Client: The target is a cyclic nucleotide-binding domain protein from Bacillota.

Target sequence: MDTVSGNKKVMDKWTDIISESSLFKGVEKNETAAMIKCLDVRFEKVDKGQYVLHDGDTVERIGMVIEGEVSIEQEDYWGNRHIMAYAKAGDIFGEAYACSNNKVCNVSVVAMKAGTIAYLDTYRVITVCSESCQFHNKLIRNLMYMLADRCVNMNEKITHMSKRTTRDKLLSYLSSQSNRSGSNEFDIPFNRQQLADYLSVDRSAMSSELGRMQEEGLIIYKKNHFKLL

Starting minibinder: MSEERRRLLQQLIALIYFYDQFLYNYNRRRANGRAYDDSDDDDDFDDYDDDPPGGGSGRDPDDDDDDSRITYFFFMAAQRLRRLVRALRRQ

Predicted complex (target, then binder):
């Protein structure tokens, strides 16, 4: 498969997306173009529903979404899917496995729509390449911050899940979102199914509880917009 | 990459594996109906750190150092997560 287009216009667009990603923060666009070669970046077109990584795969490369969106999922023995996260343009995935000693992933990554994935050679990201890329320290620092942010986000998720009832989980989550926004009125980044998955609750039970909380005058909501009263 | 950075990177990765495994097992238990009865509530006083703490280096007065800030952040996140994980297990 030809994973790299000879079209300069397409490569410039993909380079811009990489340059604007969190992993490449502080790296200029011309330096990003050089690093794409140094890091042996490979591009792959993907179709909706295509598995980018399977549970049990050995992960040798860090993935980055260039175009489209992927879901990061775990599937239990009975085939129930649990969405762990979504990744969109500029986001990376598989990095924890690629950088680990074991390299075996316990998630699947599935394309939510047609798009393009970049793969970065993990060894070249975390070590100095033969072409002496002067910005490897920036990449390593950015990767470490991204991993730390993931840990913080997982701590917050577990804090909400630690509450006993669906109502208390919702109150914990909505309170944290209010604090983050600095307002008692805000949008959340989830639809109903995503929020239920995030809190690990039954979606219909959660929807019923939101309705009761609104009837009791604790909140007003519509779609992803919430106001705490 | 320095040896200290390599160790911190591996610790972050280990914590992410731990979080993923914990969440996977938690979701499996809830799908099997095990989460509906939790009569014991152990306080967050379960202290723990079984990994090299960022505290050994994280109380470093050189807070301008990105490695020192990441070490401290990792230590605090891991401590909080362990307390929350124990609270979840007692539900």
């Amino acid at each position: 498969m030809d994973t790299v287009s000879g079209n300069k216009k397409v490569m410039d667009k993909w380079t811009d997306i990489i340059s604007e990603s969190s992993l490449f923060k502080g790296v200029e666009k011309n330096e990003t173009a050089a690093m794409i070669k140094c890091l042996d970046v490979r591009f792959e077109k993907v179709d909706k529903g295509q598995y980018v990584l399977h549970d049990g795969d050995t992960v040798e490369r860090i993935g980055m979404v260039i175009e489209g969106e992927v879901s990061i999922e775990q599937e239990d023995y009975w085939g129930n899917r649990h969405i762990m996260a979504y990744a969109k343009a500029g986001d990376i995935f598989g990095e924890a496995y690629a950088c680990s000693n074991n390299k075996v992933c316990n998630v699947s990554v599935v394309a939510m729509k047609a798009g393009t994935i970049a793969y970065l050679d993990t060894y070249r990201v975390i070590t100095v390449c033969s072409e002496s890329c002067q910005f490897h320290n920036k990449l390593i620092r950015n990767l470490m911050y991204m991993l730390a942010d993931r840990c913080v986000n997982m701590n917050e998720k577990i804090t909400h899940m630690s509450k006993r009832t669906t109502r208390d989980k919702l109150l914990s989550y909505l309170s944290s979102q209010s604090n983050r926004s600095g307002s008692n009125e805000f949008d959340i980044p989830f639809n109903r199914q995503q929020l239920a998955d995030y809190l690990s609750v039954d979606r219909s039970a959660m929807s019923s509880e939101l309705g009761r909380m609104q009837e009791e005058g604790l909140i007003i909501y519509k779609k992803n917009h919430f106001k705490l009263l | 990459m320095s040896e200290e950075r390599r160790r911190l990177l591996q610790q972050l990765i280990a914590l992410i594996y731990f979080y993923d495994q914990f969440l996977y097992n938690y979701n499996r238990r809830r799908a099997n109906g095990r989460a509906y009865d939790d009569s014991d509530d152990d306080d967050d006083f379960d202290d723990y750190d079984d990994d090299p703490p960022g505290g050994g280096s994280g109380r470093d007065p050189d807070d301008d150092d990105d490695d020192s800030r990441i070490t401290y952040f990792f230590f605090m996140a891991a401590q909080r997560l362990r307390r929350l994980v124990r609270a979840l297990r007692r539900q």

Consultant: Every structure and outcome here is computed, and none is measured.

Client: The first trial makes three binder swaps: Leu9Glu, Tyr19Lys and Asp20Glu. Leu9 grazes target Ile126, Met144 and Leu147. Tyr19 rests on target Cys151 and Met154 and hydrogen-bonds to Asn155, while Asp20 bonds to target Tyr97 and forms a salt bridge with Arg150. True or false: predicted binding weakens.

Consultant: True, by a lot, and the model cannot place the binder reliably. Two new charges facing largely nonpolar surface may be responsible, though no swap is isolated.

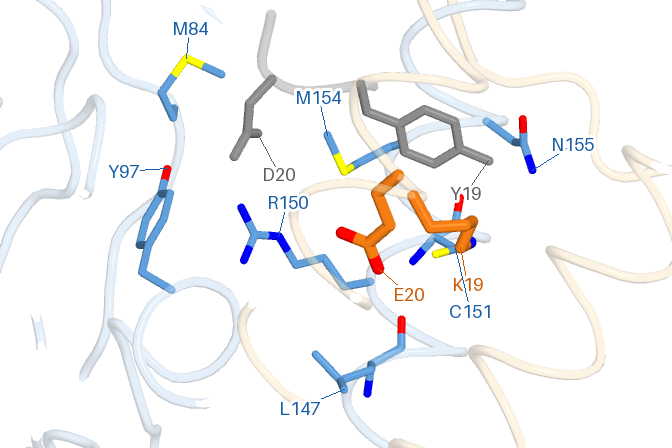
Asp20Glu and Tyr19Lys, overlaid on the starting pose near target Tyr97, Arg150 and Asn155, with old side chains gray, new ones orange and target residues blue. The close-ups each come from a single predicted structure, whose polar contacts are dashed; the description keeps to bonds found in a majority of the models.

Client: Would Arg28Glu with Arg80Gly leave predicted binding unaffected? Arg28 brushes target Trp78, and Arg80 has no lasting contact.

Consultant: No, it drops, with no dependable pose. Such slight contacts explain little, though glycine could loosen the binder's second helix.

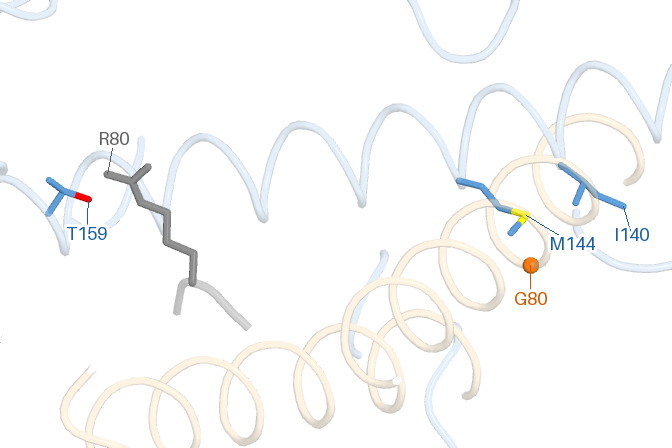
Arg80Gly, overlaid on the starting pose, with target Ile140, Met144 and Thr159.

Client: Can I order Leu12Met with Tyr17Asn without losing predicted binding? Leu12 sits against target Met144, Leu147 and Ala148. Tyr17 lies on target Tyr97 and hydrogen-bonds to Ser100 and the Val104 backbone.

Consultant: No, binding likely falls, and the placement becomes uncertain. Asparagine may be too small to replace the ring, or methionine may fit less snugly than leucine.

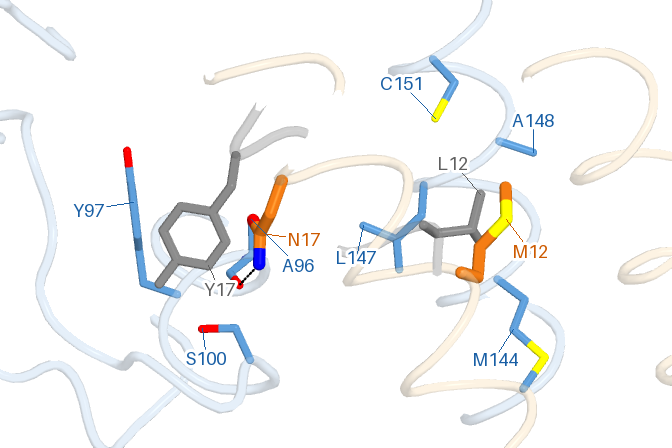
Tyr17Asn and Leu12Met with target Tyr97, Ser100, Met144 and Leu147.

Client: Take Tyr26Trp, Arg28Trp and Gln91Thr. Tyr26 leans on target Met161, Arg28 skims target Trp78, and Gln91 is free. True or false: modelled binding suffers.

Consultant: True, and no clear docking emerges. Two bulky indole rings may be hard to accommodate at this end of the helix.

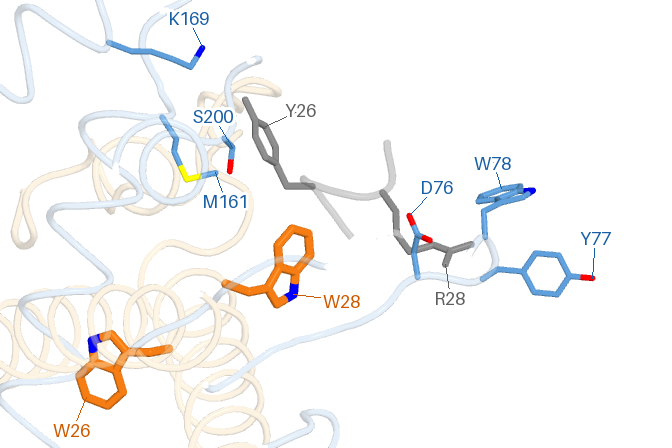
Tyr26Trp and Arg28Trp, overlaid on the starting pose, near target Trp78 and Met161.

Client: Is predicted binding indifferent to Phe22Met, Leu23Lys and Arg30Gln? Phe22 touches target Ile158, and Leu23 nestles among target Met84, Ile158 and Met161. Arg30 bonds to the target's Ser200 backbone, close to the like charge of Lys169.

Consultant: No, it declines, and the pose is unresolved. Lysine in a greasy patch is my suspect, although the other swaps could contribute.

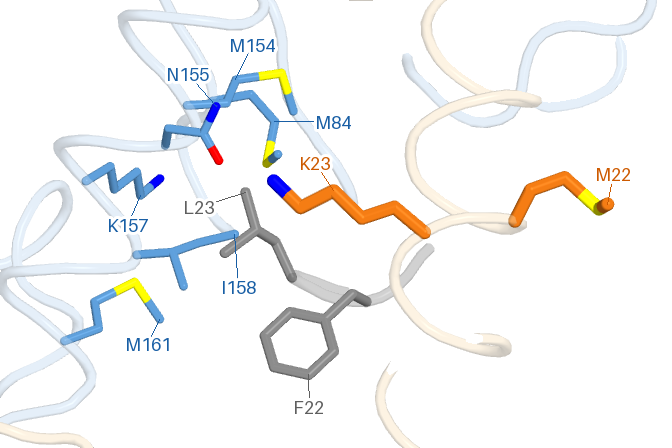
Leu23Lys and Phe22Met, overlaid on the starting pose, with target Met84, Ile158 and Met161.

Client: Do the predictions make Ile13Asp with Ile70Gly a safe order? Ile13 covers target Ala96, Cys99 and Ser100, while Ile70 makes no steady contact.

Consultant: No, expect weaker binding, with no trustworthy pose. Burying aspartate is probably costly, and glycine may also destabilize the second helix.

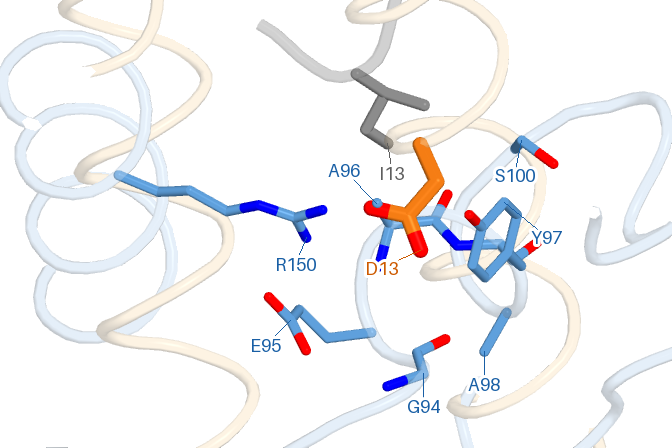
Ile13Asp, overlaid on the starting pose, near target Ala96 and Ser100.

Client: Consider Gln11Asp and Tyr24Leu. Gln11 has no regular partner, and Tyr24 rests on target Gln74. True or false: predicted binding gets worse.

Consultant: False, it improves greatly, and this becomes the current lead. Leu24 fits against target Gln74 and Asp76, and its backbone hydrogen-bonds to Gln74. Binder Tyr17 gains a bond to target Asn102, and binder Arg28 settles on target Trp78. The smaller leucine may let the helix seat better, but Asp11, though still without a partner, could help indirectly.

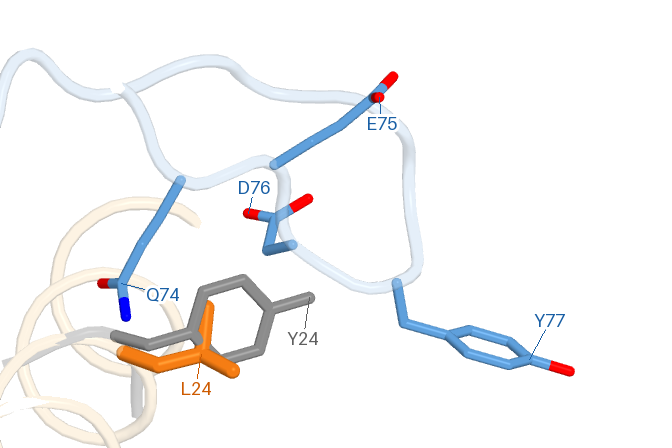
Tyr24Leu beside target Gln74 and Asp76.

Client: From that lead, would Ile16Thr, Arg89His and Gln91Leu leave predicted binding unchanged? Ile16 contacts target Ala96, Leu147, Arg150 and Cys151. Arg89 grazes target Tyr145, and Gln91 is free.

Consultant: Yes, essentially, so the lead stays. Thr16 keeps only target Leu147, His89 rests on target Tyr145, and Leu91 skims target Arg141 and Met144. The binder shifts, and its Tyr17 loses bonds to target Ser100 and Val104. New packing of binder Leu9 on target Ile126, Leu143 and Met144 may compensate.

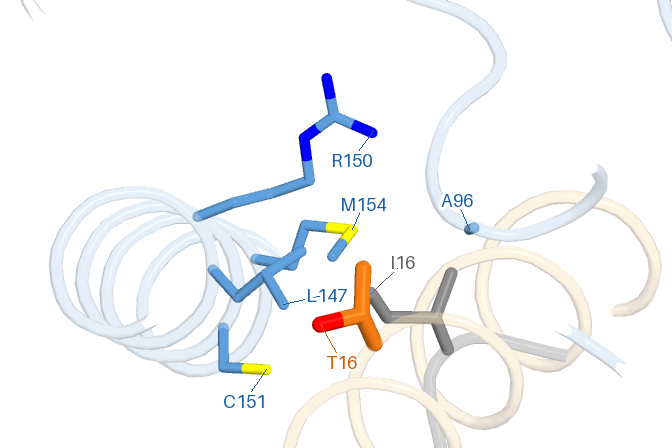
Ile16Thr with target Ala96, Leu147, Arg150 and Cys151.

Client: Can I order Tyr19Phe, Asn32Arg and Arg34Met and expect binding to hold? Tyr19 lies across target Cys151, Met154 and Ile158 and bonds to Asn155. Asn32 touches target Trp78, and Arg34 brushes target Ser200.

Consultant: No, predicted binding falls sharply, and the model finds no convincing placement. Phenylalanine lacks the hydroxyl for bonding to target Asn155, a plausible cause that this trial cannot isolate.

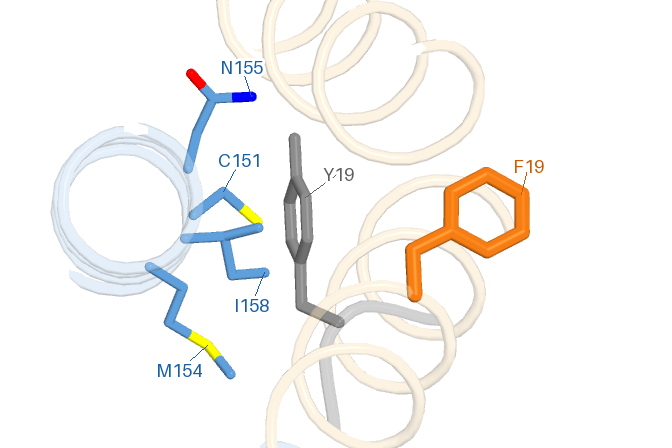
Tyr19Phe, overlaid on the lead's pose, near target Cys151, Met154 and Asn155.

Client: Now Tyr17His, Asn32Arg and Phe74Ser. Tyr17 lies on target Tyr97 and bonds to Ser100, Asn102 and Val104. Asn32 meets target Trp78, and Phe74 covers target Asn155 and Ile158. True or false: the variant is predicted to bind less well.

Consultant: False, it does about as well, and the lead is kept. His17 rests on target Tyr97 and bonds to the Ala96 backbone, Arg32 stays on target Trp78, and Ser74 bonds to target Asn155. Binder Asp20 loses its bonds to target Gln74 and Tyr97, while binder Phe73 picks up target Ile158. Histidine, unlike asparagine, keeps an aromatic ring, which may be why it is tolerated.

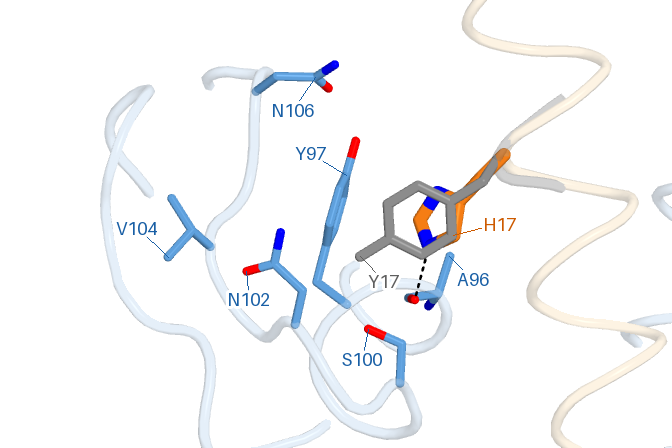
Tyr17His with target Ala96, Tyr97, Ser100 and Asn102.

Client: Would Arg5Met, Gln10Leu and Ala78Leu be neutral in the predictions? Arg5 lies on target Met144, Gln10 bonds to the target's Cys99 backbone, and Ala78 just reaches target Asn155.

Consultant: No, the loss is large, and the pose is left in doubt. Leucine might crowd target Asn155, or losing the binder's Arg5 might matter. The effects cannot be separated.

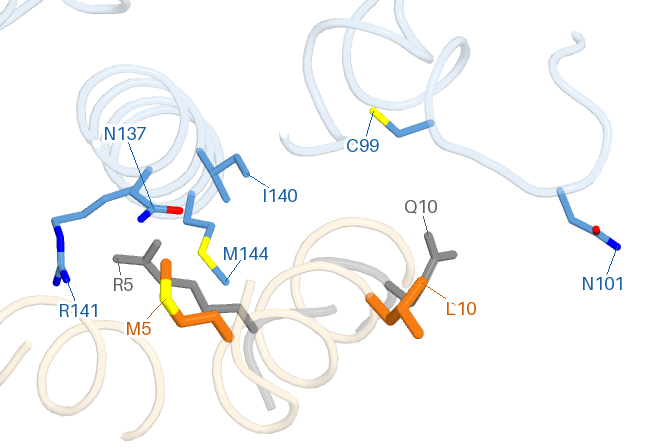
Arg5Met and Gln10Leu near target Cys99, Ile140 and Met144.

Client: Can I order Asp20Glu, Ala78Ser and Val85Arg without a predicted loss? Asp20 bonds to target Gln74 and Tyr97 and pairs with Arg150. Ala78 grazes target Asn155, and Val85 grazes target Ala148.

Consultant: Yes, binding should improve, and all three enter the current lead. Glu20 keeps both hydrogen bonds and gives up the salt bridge, but its longer chain packs on target Tyr97 and Met154. Ser78 bonds to target Asn155, and Arg85 lies against target Val152. Any of these could supply the gain. The first trial's loss now looks more attributable to Leu9Glu or Tyr19Lys.

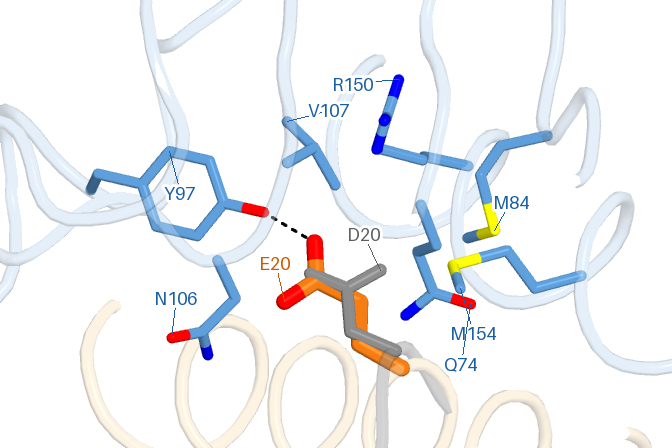
Asp20Glu among target Gln74, Tyr97, Arg150 and Met154.

Client: Try Gln10Arg, Asn32Arg and Asp43Glu on that lead. Gln10 bonds to the target's Cys99 backbone, Asn32 touches target Trp78, and Asp43 is a loop residue without a partner. True or false: modelled binding drops.

Consultant: False, it holds about level, and the lead stands. None of the new side chains makes a lasting contact, while binder Arg5 settles onto target Met144. The two lost contacts therefore seem dispensable.

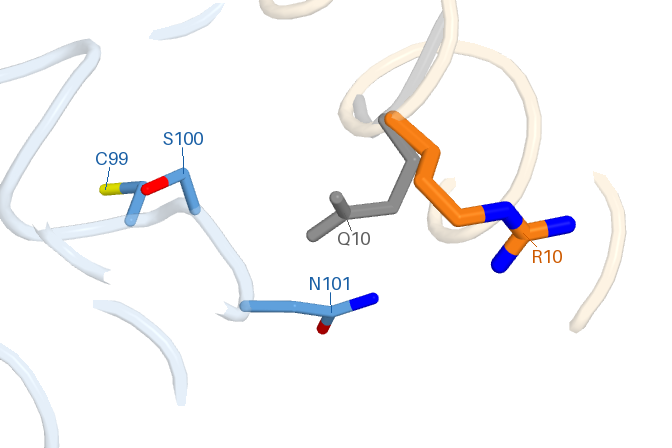
Gln10Arg near target Cys99, Ser100 and Asn101.

Client: Would Tyr19Phe with Arg34Phe leave predicted binding as it is? Tyr19 still bonds to target Asn155, and Arg34 now has no steady contact.

Consultant: No, it drops steeply. Phe19 keeps its packing on target Cys151, Met154, Asn155 and Ile158, but the hydrogen bond is gone, and Phe34 finds no partner. Binder Glu20 also loses target Met154. The hydroxyl may fix the ring's position while satisfying the target's amide.

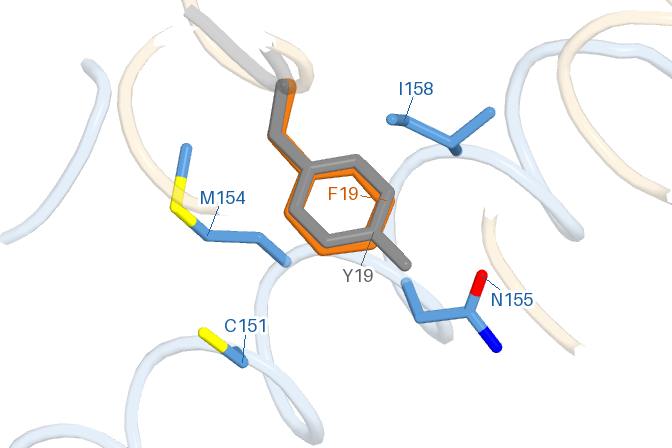
Tyr19Phe with target Cys151, Met154, Asn155 and Ile158.

Client: Can I order Ile16Thr with Arg34Phe and keep the predicted binding? Ile16 sits among target Ala96, Leu147, Arg150 and Cys151, and Arg34 is unengaged.

Consultant: Yes, it should hold steady, leaving the lead in place. Thr16 again keeps only target Leu147, and binder Leu9 again gains packing that may offset this. Phe34 remains free. Its apparent harmlessness here points to Tyr19Phe as the cause of the previous loss.

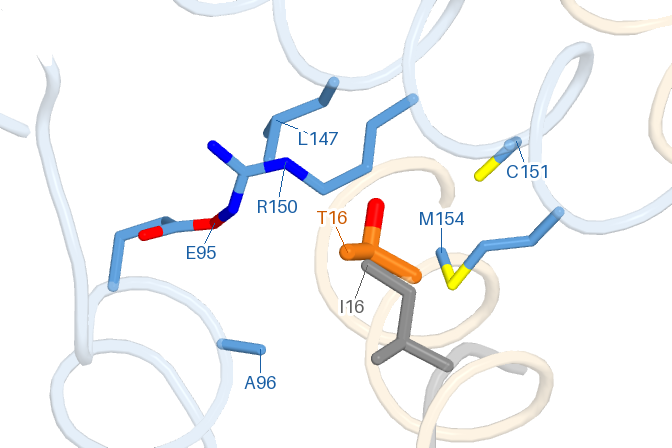
Ile16Thr near target Ala96, Leu147 and Cys151.

Client: Take Arg5Glu and Ile13Val. Arg5 lightly touches target Asn137, Ile140, Arg141 and Met144, and Ile13 covers target Ala96, Cys99 and Ser100. True or false: predicted binding falls below the lead's.

Consultant: True, so neither swap is kept. Glu5 rests on target Met144, while Val13 no longer reaches target Cys99, which binder Leu9 now touches. Valine may underfill the site, though the charge reversal could also matter.

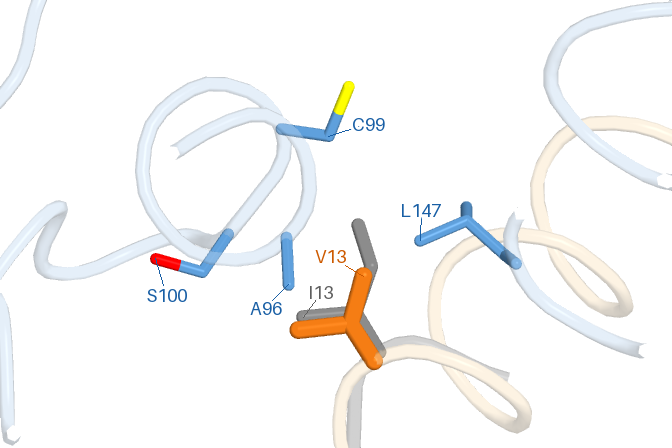
Ile13Val with target Ala96, Cys99 and Ser100.

Client: Would Met1Phe, Arg5Trp and Tyr26His leave modelled binding untouched? Met1 contacts target Ile126 and Ile140, and Arg5 skims target Ile140, Arg141 and Met144. Tyr26 rests on target Met161 and bonds to its backbone.

Consultant: No, it falls a long way. Phe1 loses target Ile126, and His26 stays on target Met161 without the bond. Trp5 packs on target Ile140, Arg141 and Met144, so added packing apparently does not guarantee a gain. No single swap can be blamed.

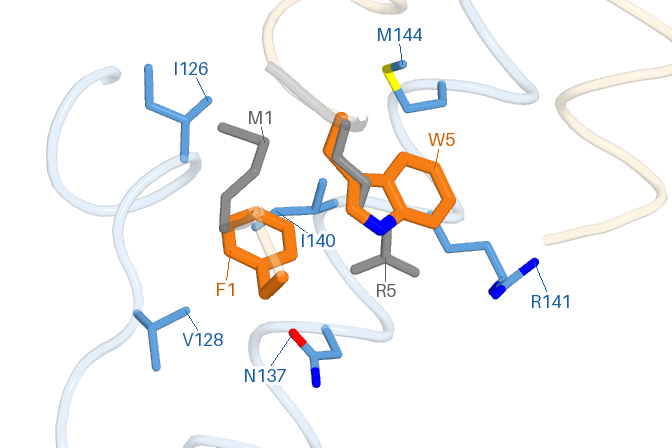
Arg5Trp and Met1Phe near target Ile126, Ile140, Arg141 and Met144.

Client: Which design comes out best overall?

Consultant: The one carrying Gln11Asp, Asp20Glu, Tyr24Leu, Ala78Ser and Val85Arg. It is predicted to bind far better than the start, with a confidently modelled interface.

Its sequence: MSEERRRLLQDLIALIYFYEQFLLNYNRRRANGRAYDDSDDDDDFDDYDDDPPGGGSGRDPDDDDDDSRITYFFFMASQRLRRLRRALRRQ

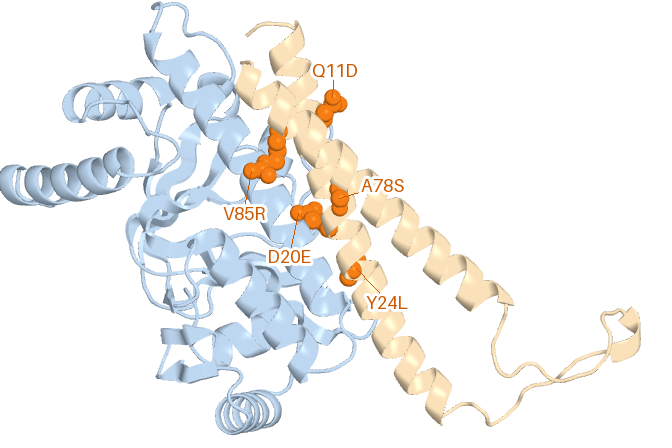
The whole final complex, with the target pale blue, the binder pale orange and the side chains that differ from the start as orange spheres.

Client: What does this target want from a binder?

Consultant: The predictions favor a helix laying nonpolar side chains along the target's helical face from Met144 to Met161, here binder Leu8, Leu12, Leu15, Phe22 and Leu23, with Ile13 against target Ala96 and Cys99. The best-supported requirement is binder Tyr19, whose hydroxyl bonds to target Asn155. Binder position 17 seems to want an aromatic ring that can hydrogen-bond beside target Tyr97, whereas position 16 tolerates threonine and positions 32 and 34 look permissive.

The improved designs pair binder Leu24 with target Gln74 and Asp76, Glu20 with target Tyr97 and Met154, Ser78 with target Asn155, and Arg85 with target Val152, though these gains come in groups.

Above all, the predictions argue against removing the binder's Tyr19 hydroxyl. More tentatively, since the swaps come in combination, they disfavor charges at binder positions 9, 13 and 23, glycine in the second helix, and replacing binder Arg5, Ile13 or Tyr26.